User: The target is the carrier domain of probable polyketide synthase 17 from Dictyostelium discoideum.

Target sequence: GDSGSTQAKVISTISELLSIHPSKLNLDTRLKDYGIDSLLTVQLKNWIDKEFTKNLFTHLQLSSSSINSIIQRISSKS

Starting antibody Fv: VH: QVQLVQSGAEVKKPGSSVKVSCKASGYNFTYSYISWVRQAPGQGLEYLGIIVPLSDTTNYNEKFKGRVTITADKSTSTAYMELSSLRSEDTAVYYCARLPSSSKYRPPEDPVWGQGTMVTVSS VL: DVVMTQSPLSLPVTLGQPASISCRSSQSLDFGYGFDMLYWFQQRPGQSPRRLIYKASNRDSGVPDRFSGSGSGTDFTLKISRVEAEDVGVYYCMQNLNLQQTFGQGTKLEIK

Predicted starting complex, target first:
């Protein structure tokens, strides 16, 4: 698959949702440690469901995931 | 600078539908959301539903499910709320709003309300 | 759906006295995100609602320090330490879980 394109899309979307410049994102930090709220988590989940694979994450799994683990899981299921 | 501007007041007959627009400016519409809330005269705030433009996902208050449809047009940064099968109790001011969403390291953005759209349902 | 219950619904207060408004949710508002998804709004007559408190206890910019929020889980309180004439209006708690933004019934604060 195109894992570089997946990485770019995921990082860009999370950067916009969190209002954190991509260069300041630590890709191994859990999203909940950035303090993502339930609305932002649902937005990200719904985007992943539409763009990649439906129901790849529950809301709690997603908030407990790092950006890197999100990319890896998306790529392994493509 | 963030603004939500709604379409004008409407007078409707029972059984008809109304569609209210809400144009957003001053923020990234695609990566945010729009909520719809109404307030009947002398009554409290009542949530109708929400749209997330990034994924076109909606959630509706169960009381209104089947009568309300919320959509978004990302190219014009405009959300729409349509309420069908209108009754006199639907007479209210309808608001679009961007209500708080935040992260731990940033305070939430200030909520923004549209100016309101009065919908009057009468014979 | 999450149900939000406020009390009292009507709150007449003498100027300068404290006021306290309770909000209870039908389920915990700390649904795994490390803070409570509970907000307080003030609606003055003829105006759009204004946020006072976010995440249960954080006062918004420009909100007087006589306003404070407290509580966690399912039980939350808004306090006004000294009611002023400009505080007349309706106060709403709101929860923000799972794409739902449910308001309490409102508490009408009036000066006696």
């Amino acid at each position: 698959g195109d894992s570089g394109s997946t990485q770019a899309k995921v990082i860009s979307t999370i950067s916009e949702l969190l209002s954190i410049h991509p260069s300041k994102l630590n890709l191994d930090t859990r999203l909940k440690d950035y303090g993502i709220d339930s609305l932002l988590t649902v937005q990200l989940k719904n985007w992943i469901d539409k763009e990649f694979t439906k129901n790849l994450f529950t809301h709690l799994q997603l908030s407990s995931s790092s950006i890197n683990s999100i990319i890896q899981r998306i790529s392994s299921k493509s | 600078q963030v603004q939500l501007v709604q379409s004008g007041a409407e007078v409707k007959k029972p059984g008809s539908s109304v569609k209210v627009s809400c144009k957003a400016s001053g923020y990234n519409f695609t990566y945010s959301y729009i909520s719809w809330v109404r307030q009947a005269p002398g009554q409290g705030l009542e949530y109708l539903g929400i749209i997330v433009p990034l994924s076109d996902t909606t959630n509706y208050n169960e009381k209104f499910k089947g009568r309300v449809t919320i959509t978004a047009d990302k190219s014009t940064s405009t959300a729409y709320m349509e309420l069908s099968s209108l009754r006199s109790e639907d007479t209210a001011v309808y608001y679009c709003a961007r209500l708080p969403s935040s992260s731990k390291y940033r305070p939430p953005e200030d909520p923004v309300w549209g100016q309101g759209t009065m919908v009057t349902v009468s014979s | 759906d999450v149900v939000m219950t406020q009390s009292p619904l009507s709150l007449p207060v003498t100027l300068g006295q404290p006021a306290s408004i309770s909000c209870r949710s039908s389920q915990s508002l700390d649904f795994g995100y490390g803070f409570d998804m509970l907000y307080w709004f003030q609606q003055r007559p003829g105006q759009s609602p204004r946020r006072l408190i976010y995440k249960a206890s954080n006062r918004d910019s420009g909100v007087p320090d006589r306003f404070s929020g407290s509580g966690s889980g399912t039980d939350f309180t808004l306090k006004i330490s000294r009611v002023e004439a400009e505080d007349v209006g309706v106060y709403y708690c709101m929860q923000n879980l799972n794409l739902q933004q449910t308001f309490g019934q409102g508490t009408k604060l009036e000066i006696k």

All structures and changes in binding here are computed, not measured.

The first candidate is H:Y31->N/L:F35->T, numbering sequentially along the heavy (H:), light (L:) and unprefixed target chains. H:Y31 rests on T13, E16 and L17, and L:F35 on G35 and D37. What is the expected outcome?

Expert: Probably diminished binding, so the starting design remains the baseline. No reliable pose emerges. Small polar residues may fail to cover what the rings covered, but either substitution could be responsible.

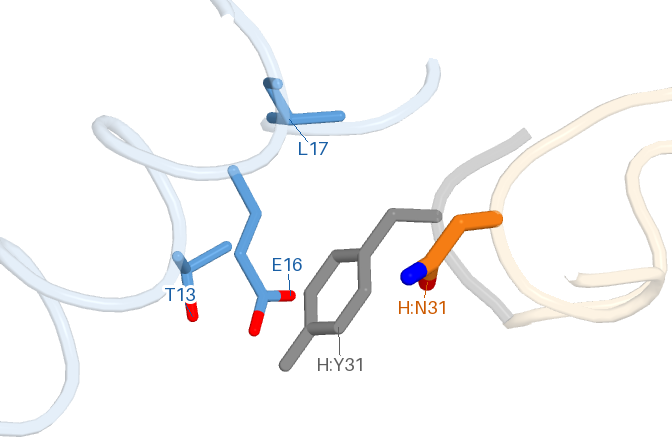
H:Y31->N beside T13, E16 and L17, with the old side chain gray, the new one orange and target residues blue. Each close-up shows one of several predicted models, with close polar atoms joined by dashes; the description keeps to bonds found in a majority of the models.

User: L:M37 lies against D37 and S38. Does L:M37->L leave binding better or worse?

Expert: Worse, by prediction. The new contacts are too uncertain to describe, though branched leucine may fit less easily than flexible methionine.

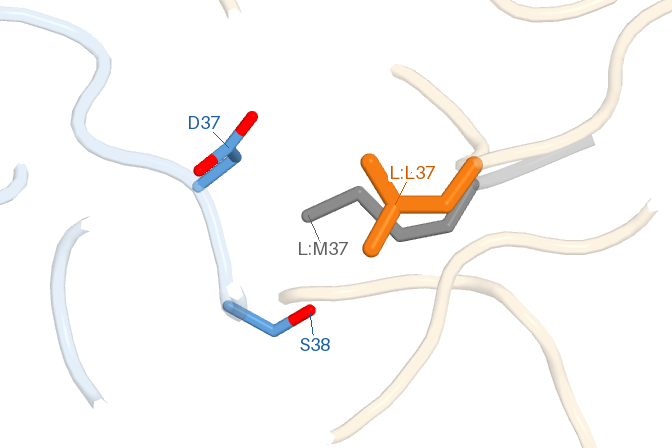
L:M37->L beside D37 and S38.

User: L:L99 touches L39 and V42. Will the target be bound less tightly after L:L99->A?

Expert: Yes, weaker binding is expected. There is no dependable model of this complex, but alanine is presumably too short to reach that hydrophobic pair.

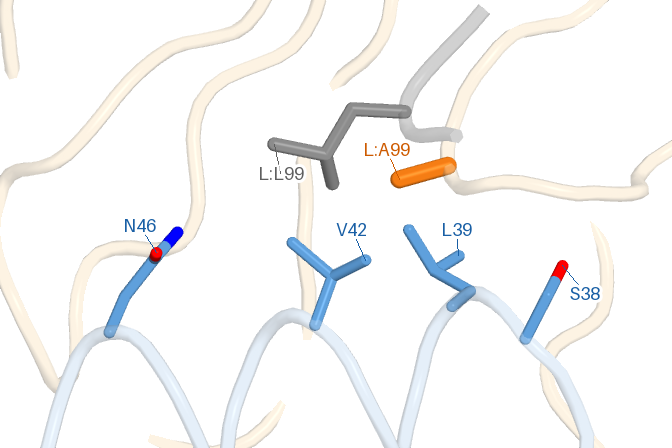
L:L99->A with S38, L39, V42 and N46.

User: L:F31 only grazes L60. If L:F31->D were built, would it beat the baseline?

Expert: Most likely, yes, by a large predicted margin, and it becomes the baseline. The aspartate sits against S38, hydrogen bonding to its backbone and side chain. S38 begins a helix, where exposed backbone NH groups suit a carboxylate, which probably explains the gain. Elsewhere, L:K55 forms a salt bridge with D37 and L:M37 reaches L39, while hydrogen bonds from H:S102 to D37 and L:N96 to S38 disappear.

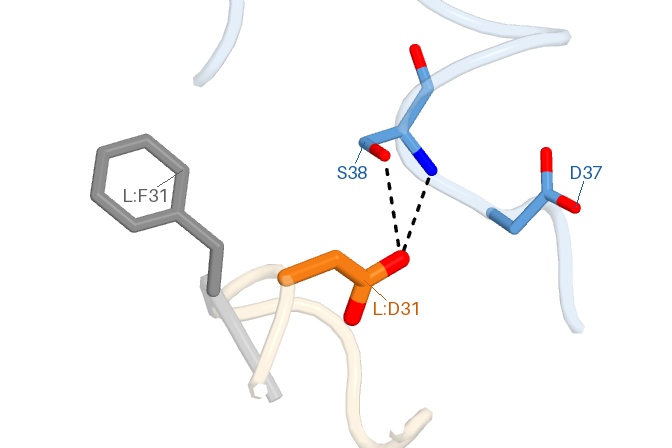
L:F31->D near D37 and S38, with the old binder overlaid on the new pose.

User: H:S101 now contacts L40. What should H:S101->I do to binding?

Expert: It is predicted to diminish it. Isoleucine still touches L40, so the contacts do not explain the drop.

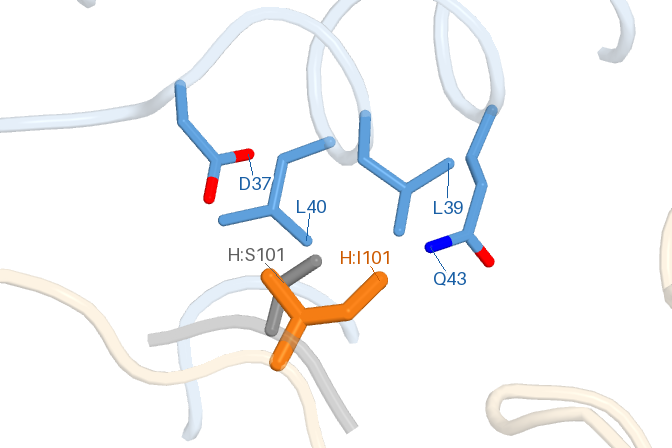
H:S101->I among D37, L39, L40 and Q43.

User: H:S55 sits against N46. Is binding better or worse with H:S55->Y?

Expert: Worse, as modelled. Tyrosine keeps N46 and adds W47 and K50, but the H:D56 salt bridge to K50, the H:T57 hydrogen bond to N46 and the H:L54 contact with L17 are lost. The bulky ring seems to displace its neighbors.

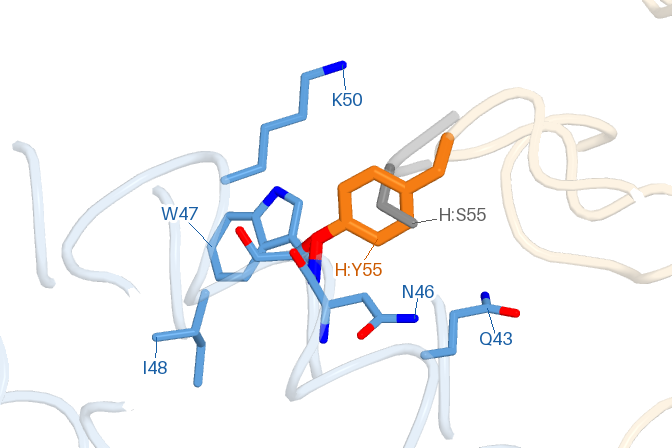
H:S55->Y beside N46, W47 and K50.

User: H:D56 makes that salt bridge with K50. Will H:D56->F loosen binding?

Expert: No, predicted binding is about equally tight, and the baseline stays. Phenylalanine merely brushes K50, but the like charge of H:K74 is no longer close to that lysine. Lost attraction and relieved repulsion may cancel.

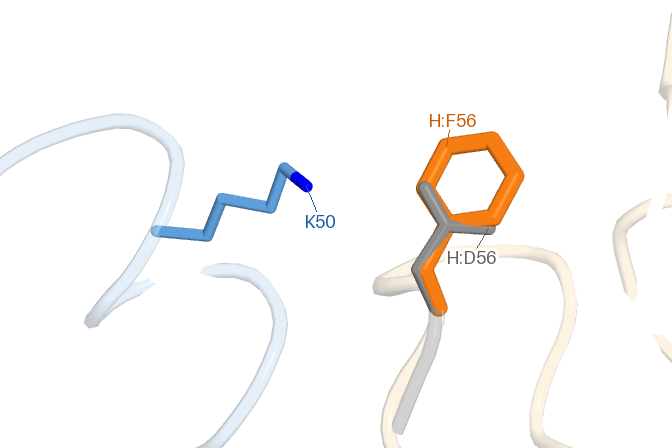
H:D56->F next to K50.

User: H:Y31 covers T13, E16 and L17, while L:Y33 covers D37, S38, T41 and S63 and hydrogen bonds to the H59 backbone. Would H:Y31->F/L:Y33->F beat the baseline?

Expert: Probably not; they are computed to be even, so neither substitution is kept. Both rings retain their packing, and the H59 bond becomes a simple contact. Hydrogen bonds appear from H:S101 to Q43 and from the H:S102 backbone to D37. The rings appear to matter more than their hydroxyls.

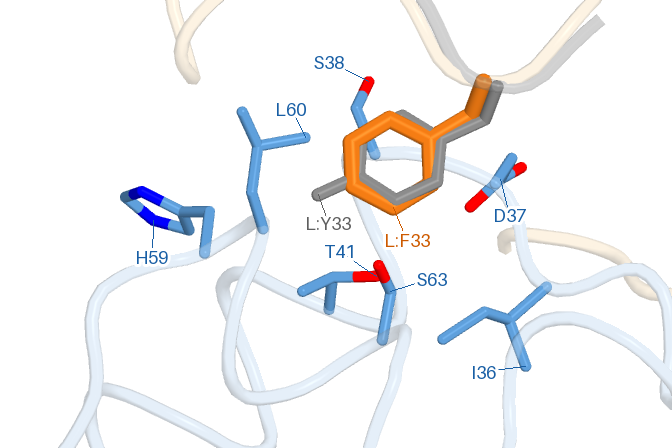
L:Y33->F with D37, S38, T41, H59 and S63.

User: L:D31 hydrogen bonds to S38. What outcome is expected from L:D31->Q?

Expert: Probably greatly diminished binding. Glutamine loses the S38 bonds and just skims L60, as phenylalanine does. Polarity alone seems insufficient: the site likely needs aspartate's charge, its shorter reach, or both.

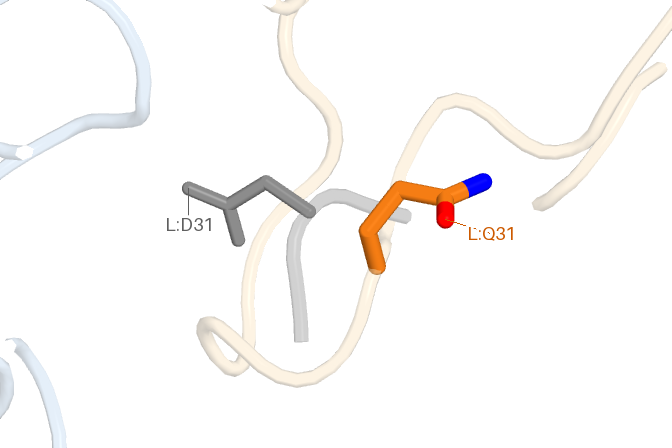
L:D31->Q, with the old binder overlaid on the new pose.

User: H:T57 hydrogen bonds to N46, and L:F35 lies over G35 and D37. Does H:T57->Y/L:F35->Y bind better or worse?

Expert: Neither; predicted binding looks about equal, and the baseline holds. H:Y57 touches N46 without the hydrogen bond, while L:Y35 bonds to the G35 backbone and stays against D37. H:Y33 loses L39, and L:L99 loses V42. Gains and losses may offset each other.

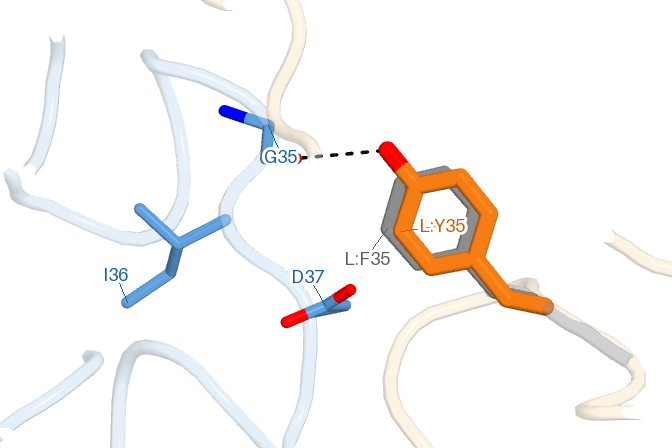
L:F35->Y beside G35, I36 and D37.

User: With H:Y31 spanning T13, E16 and L17, will the target be held less tightly after H:Y31->L?

Expert: Yes, far less tightly in the prediction. Leucine retains only E16 of those partners, though its backbone bonds to Q43. This helix face apparently needs the breadth of an aromatic ring, which hydrophobicity alone cannot replace.

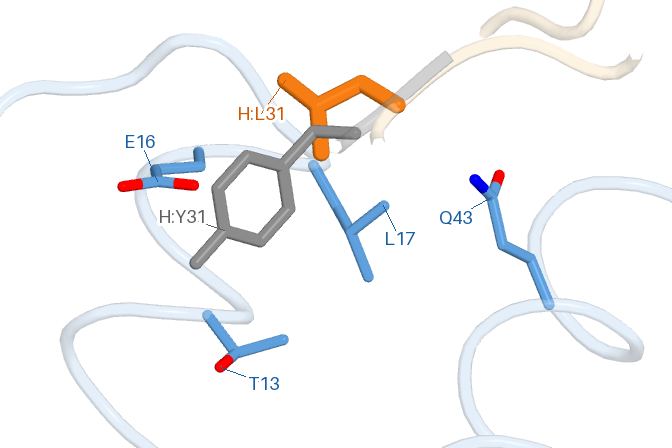
H:Y31->L with T13, E16, L17 and Q43.

User: H:S101 touches L40, and L:F35 touches G35 and D37. Would the candidate H:S101->N/L:F35->Y outdo the baseline?

Expert: Most likely, yes. Predicted binding improves, and both substitutions carry forward. L:Y35 again bonds to the G35 backbone, while H:N101 only brushes D37 and L39. H:Y33 loses L39, and H:K104 loses its backbone bond to Y34. The added hydroxyl may help by engaging the loop backbone, but neither substitution is tested alone, so the credit belongs to the pair.

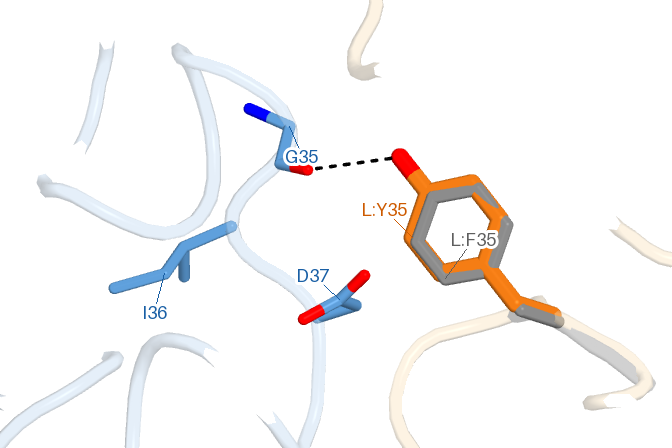
L:F35->Y against G35, I36 and D37.

User: H:V52 rests on Q43. How is H:V52->A expected to affect binding?

Expert: Probably a large improvement, making this the new baseline. Alanine still touches Q43, and H:Y33 now settles against L39 and Q43, hydrogen bonding to the L39 backbone, although L:L99 loses V42. The smaller side chain plausibly gives that tyrosine room to engage the helix.

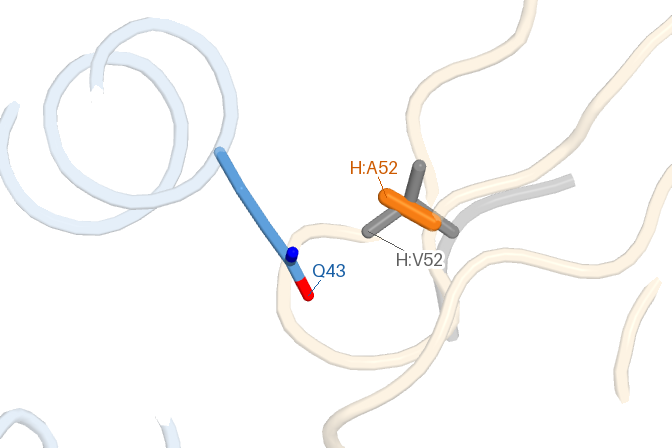
H:V52->A next to Q43.

User: L:Y33 contacts D37, S38, T41 and S63, and now hydrogen bonds to T41. Is L:Y33->F alone better or worse?

Expert: Neither; modelled binding is about the same, so tyrosine stays. Phenylalanine covers the same residues without the hydrogen bond, again suggesting that the ring does the work.

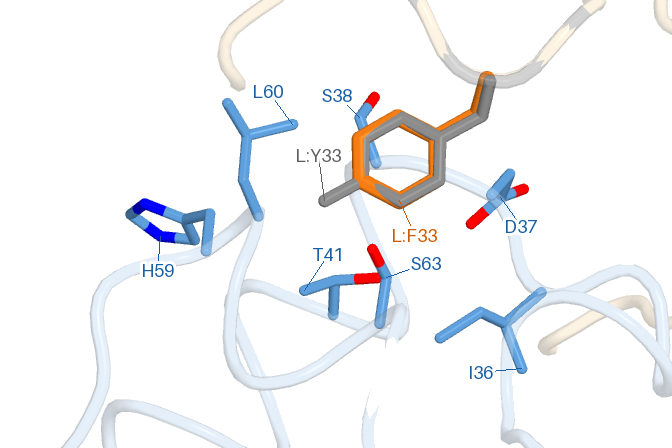
L:Y33->F among D37, S38, T41 and S63.

User: L:Y39 scarcely reaches L39 of the target. Will L:Y39->F weaken binding?

Expert: No, it is expected to be about as tight, and the baseline is unchanged. Phenylalanine makes no consistent target contact, and the bond from L:Y33 to T41 is lost. Both interactions seem to contribute little.

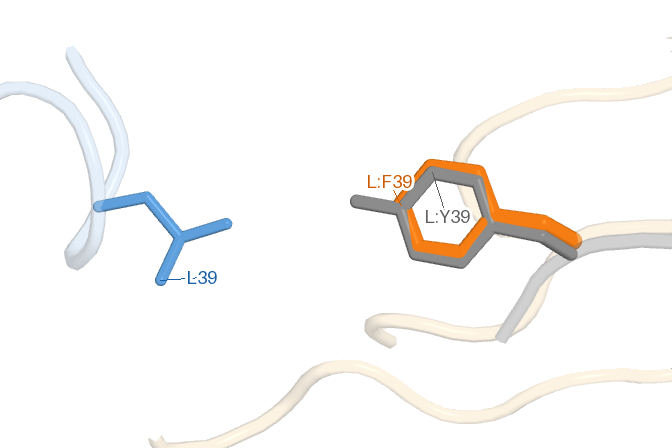
L:Y39->F near the target's L39.

User: Which design is best overall, and what does this target want from a binder?

Expert: The best carries H:V52->A/H:S101->N/L:F31->D/L:F35->Y. It is predicted to bind far better than the start, with a confidently modelled interface.

Its sequence: VH: QVQLVQSGAEVKKPGSSVKVSCKASGYNFTYSYISWVRQAPGQGLEYLGIIAPLSDTTNYNEKFKGRVTITADKSTSTAYMELSSLRSEDTAVYYCARLPNSSKYRPPEDPVWGQGTMVTVSS VL: DVVMTQSPLSLPVTLGQPASISCRSSQSLDDGYGYDMLYWFQQRPGQSPRRLIYKASNRDSGVPDRFSGSGSGTDFTLKISRVEAEDVGVYYCMQNLNLQQTFGQGTKLEIK

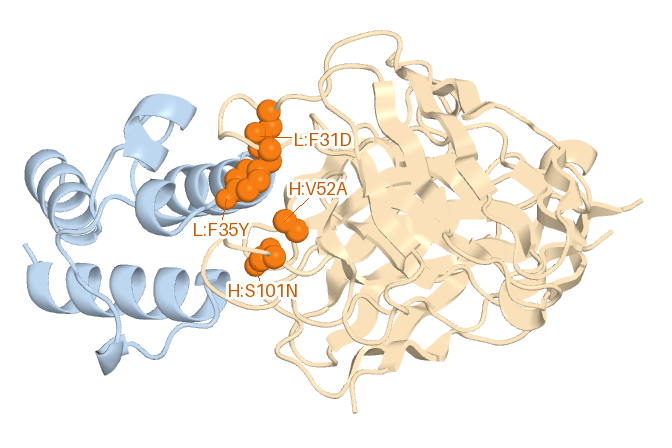
The final complex, with the target pale blue, the binder pale orange and side chains that differ from the start as orange spheres.

The predictions most strongly favor aspartate at L:31 to meet the helix start at S38, an aromatic ring at H:31 across T13, E16 and L17, and a small residue at H:52, apparently so H:Y33 can reach L39 and Q43.

Around D37, they favor methionine at L:37 and accept tyrosine or phenylalanine at L:33, with L:K55 supplying a salt bridge. Leucine at L:99 provides hydrophobic contact with L39. L:Y35 and H:N101 are favored together: in the final model, the tyrosine bonds to the G35 backbone, and the asparagine to Q43 and the L17 backbone.

They argue against phenylalanine or glutamine at L:31, leucine at H:31 or L:37, alanine at L:99, isoleucine at H:101 and tyrosine at H:55. Adding rings near N46 and K50 brings no predicted benefit, so the smaller polar residues there are best left in place.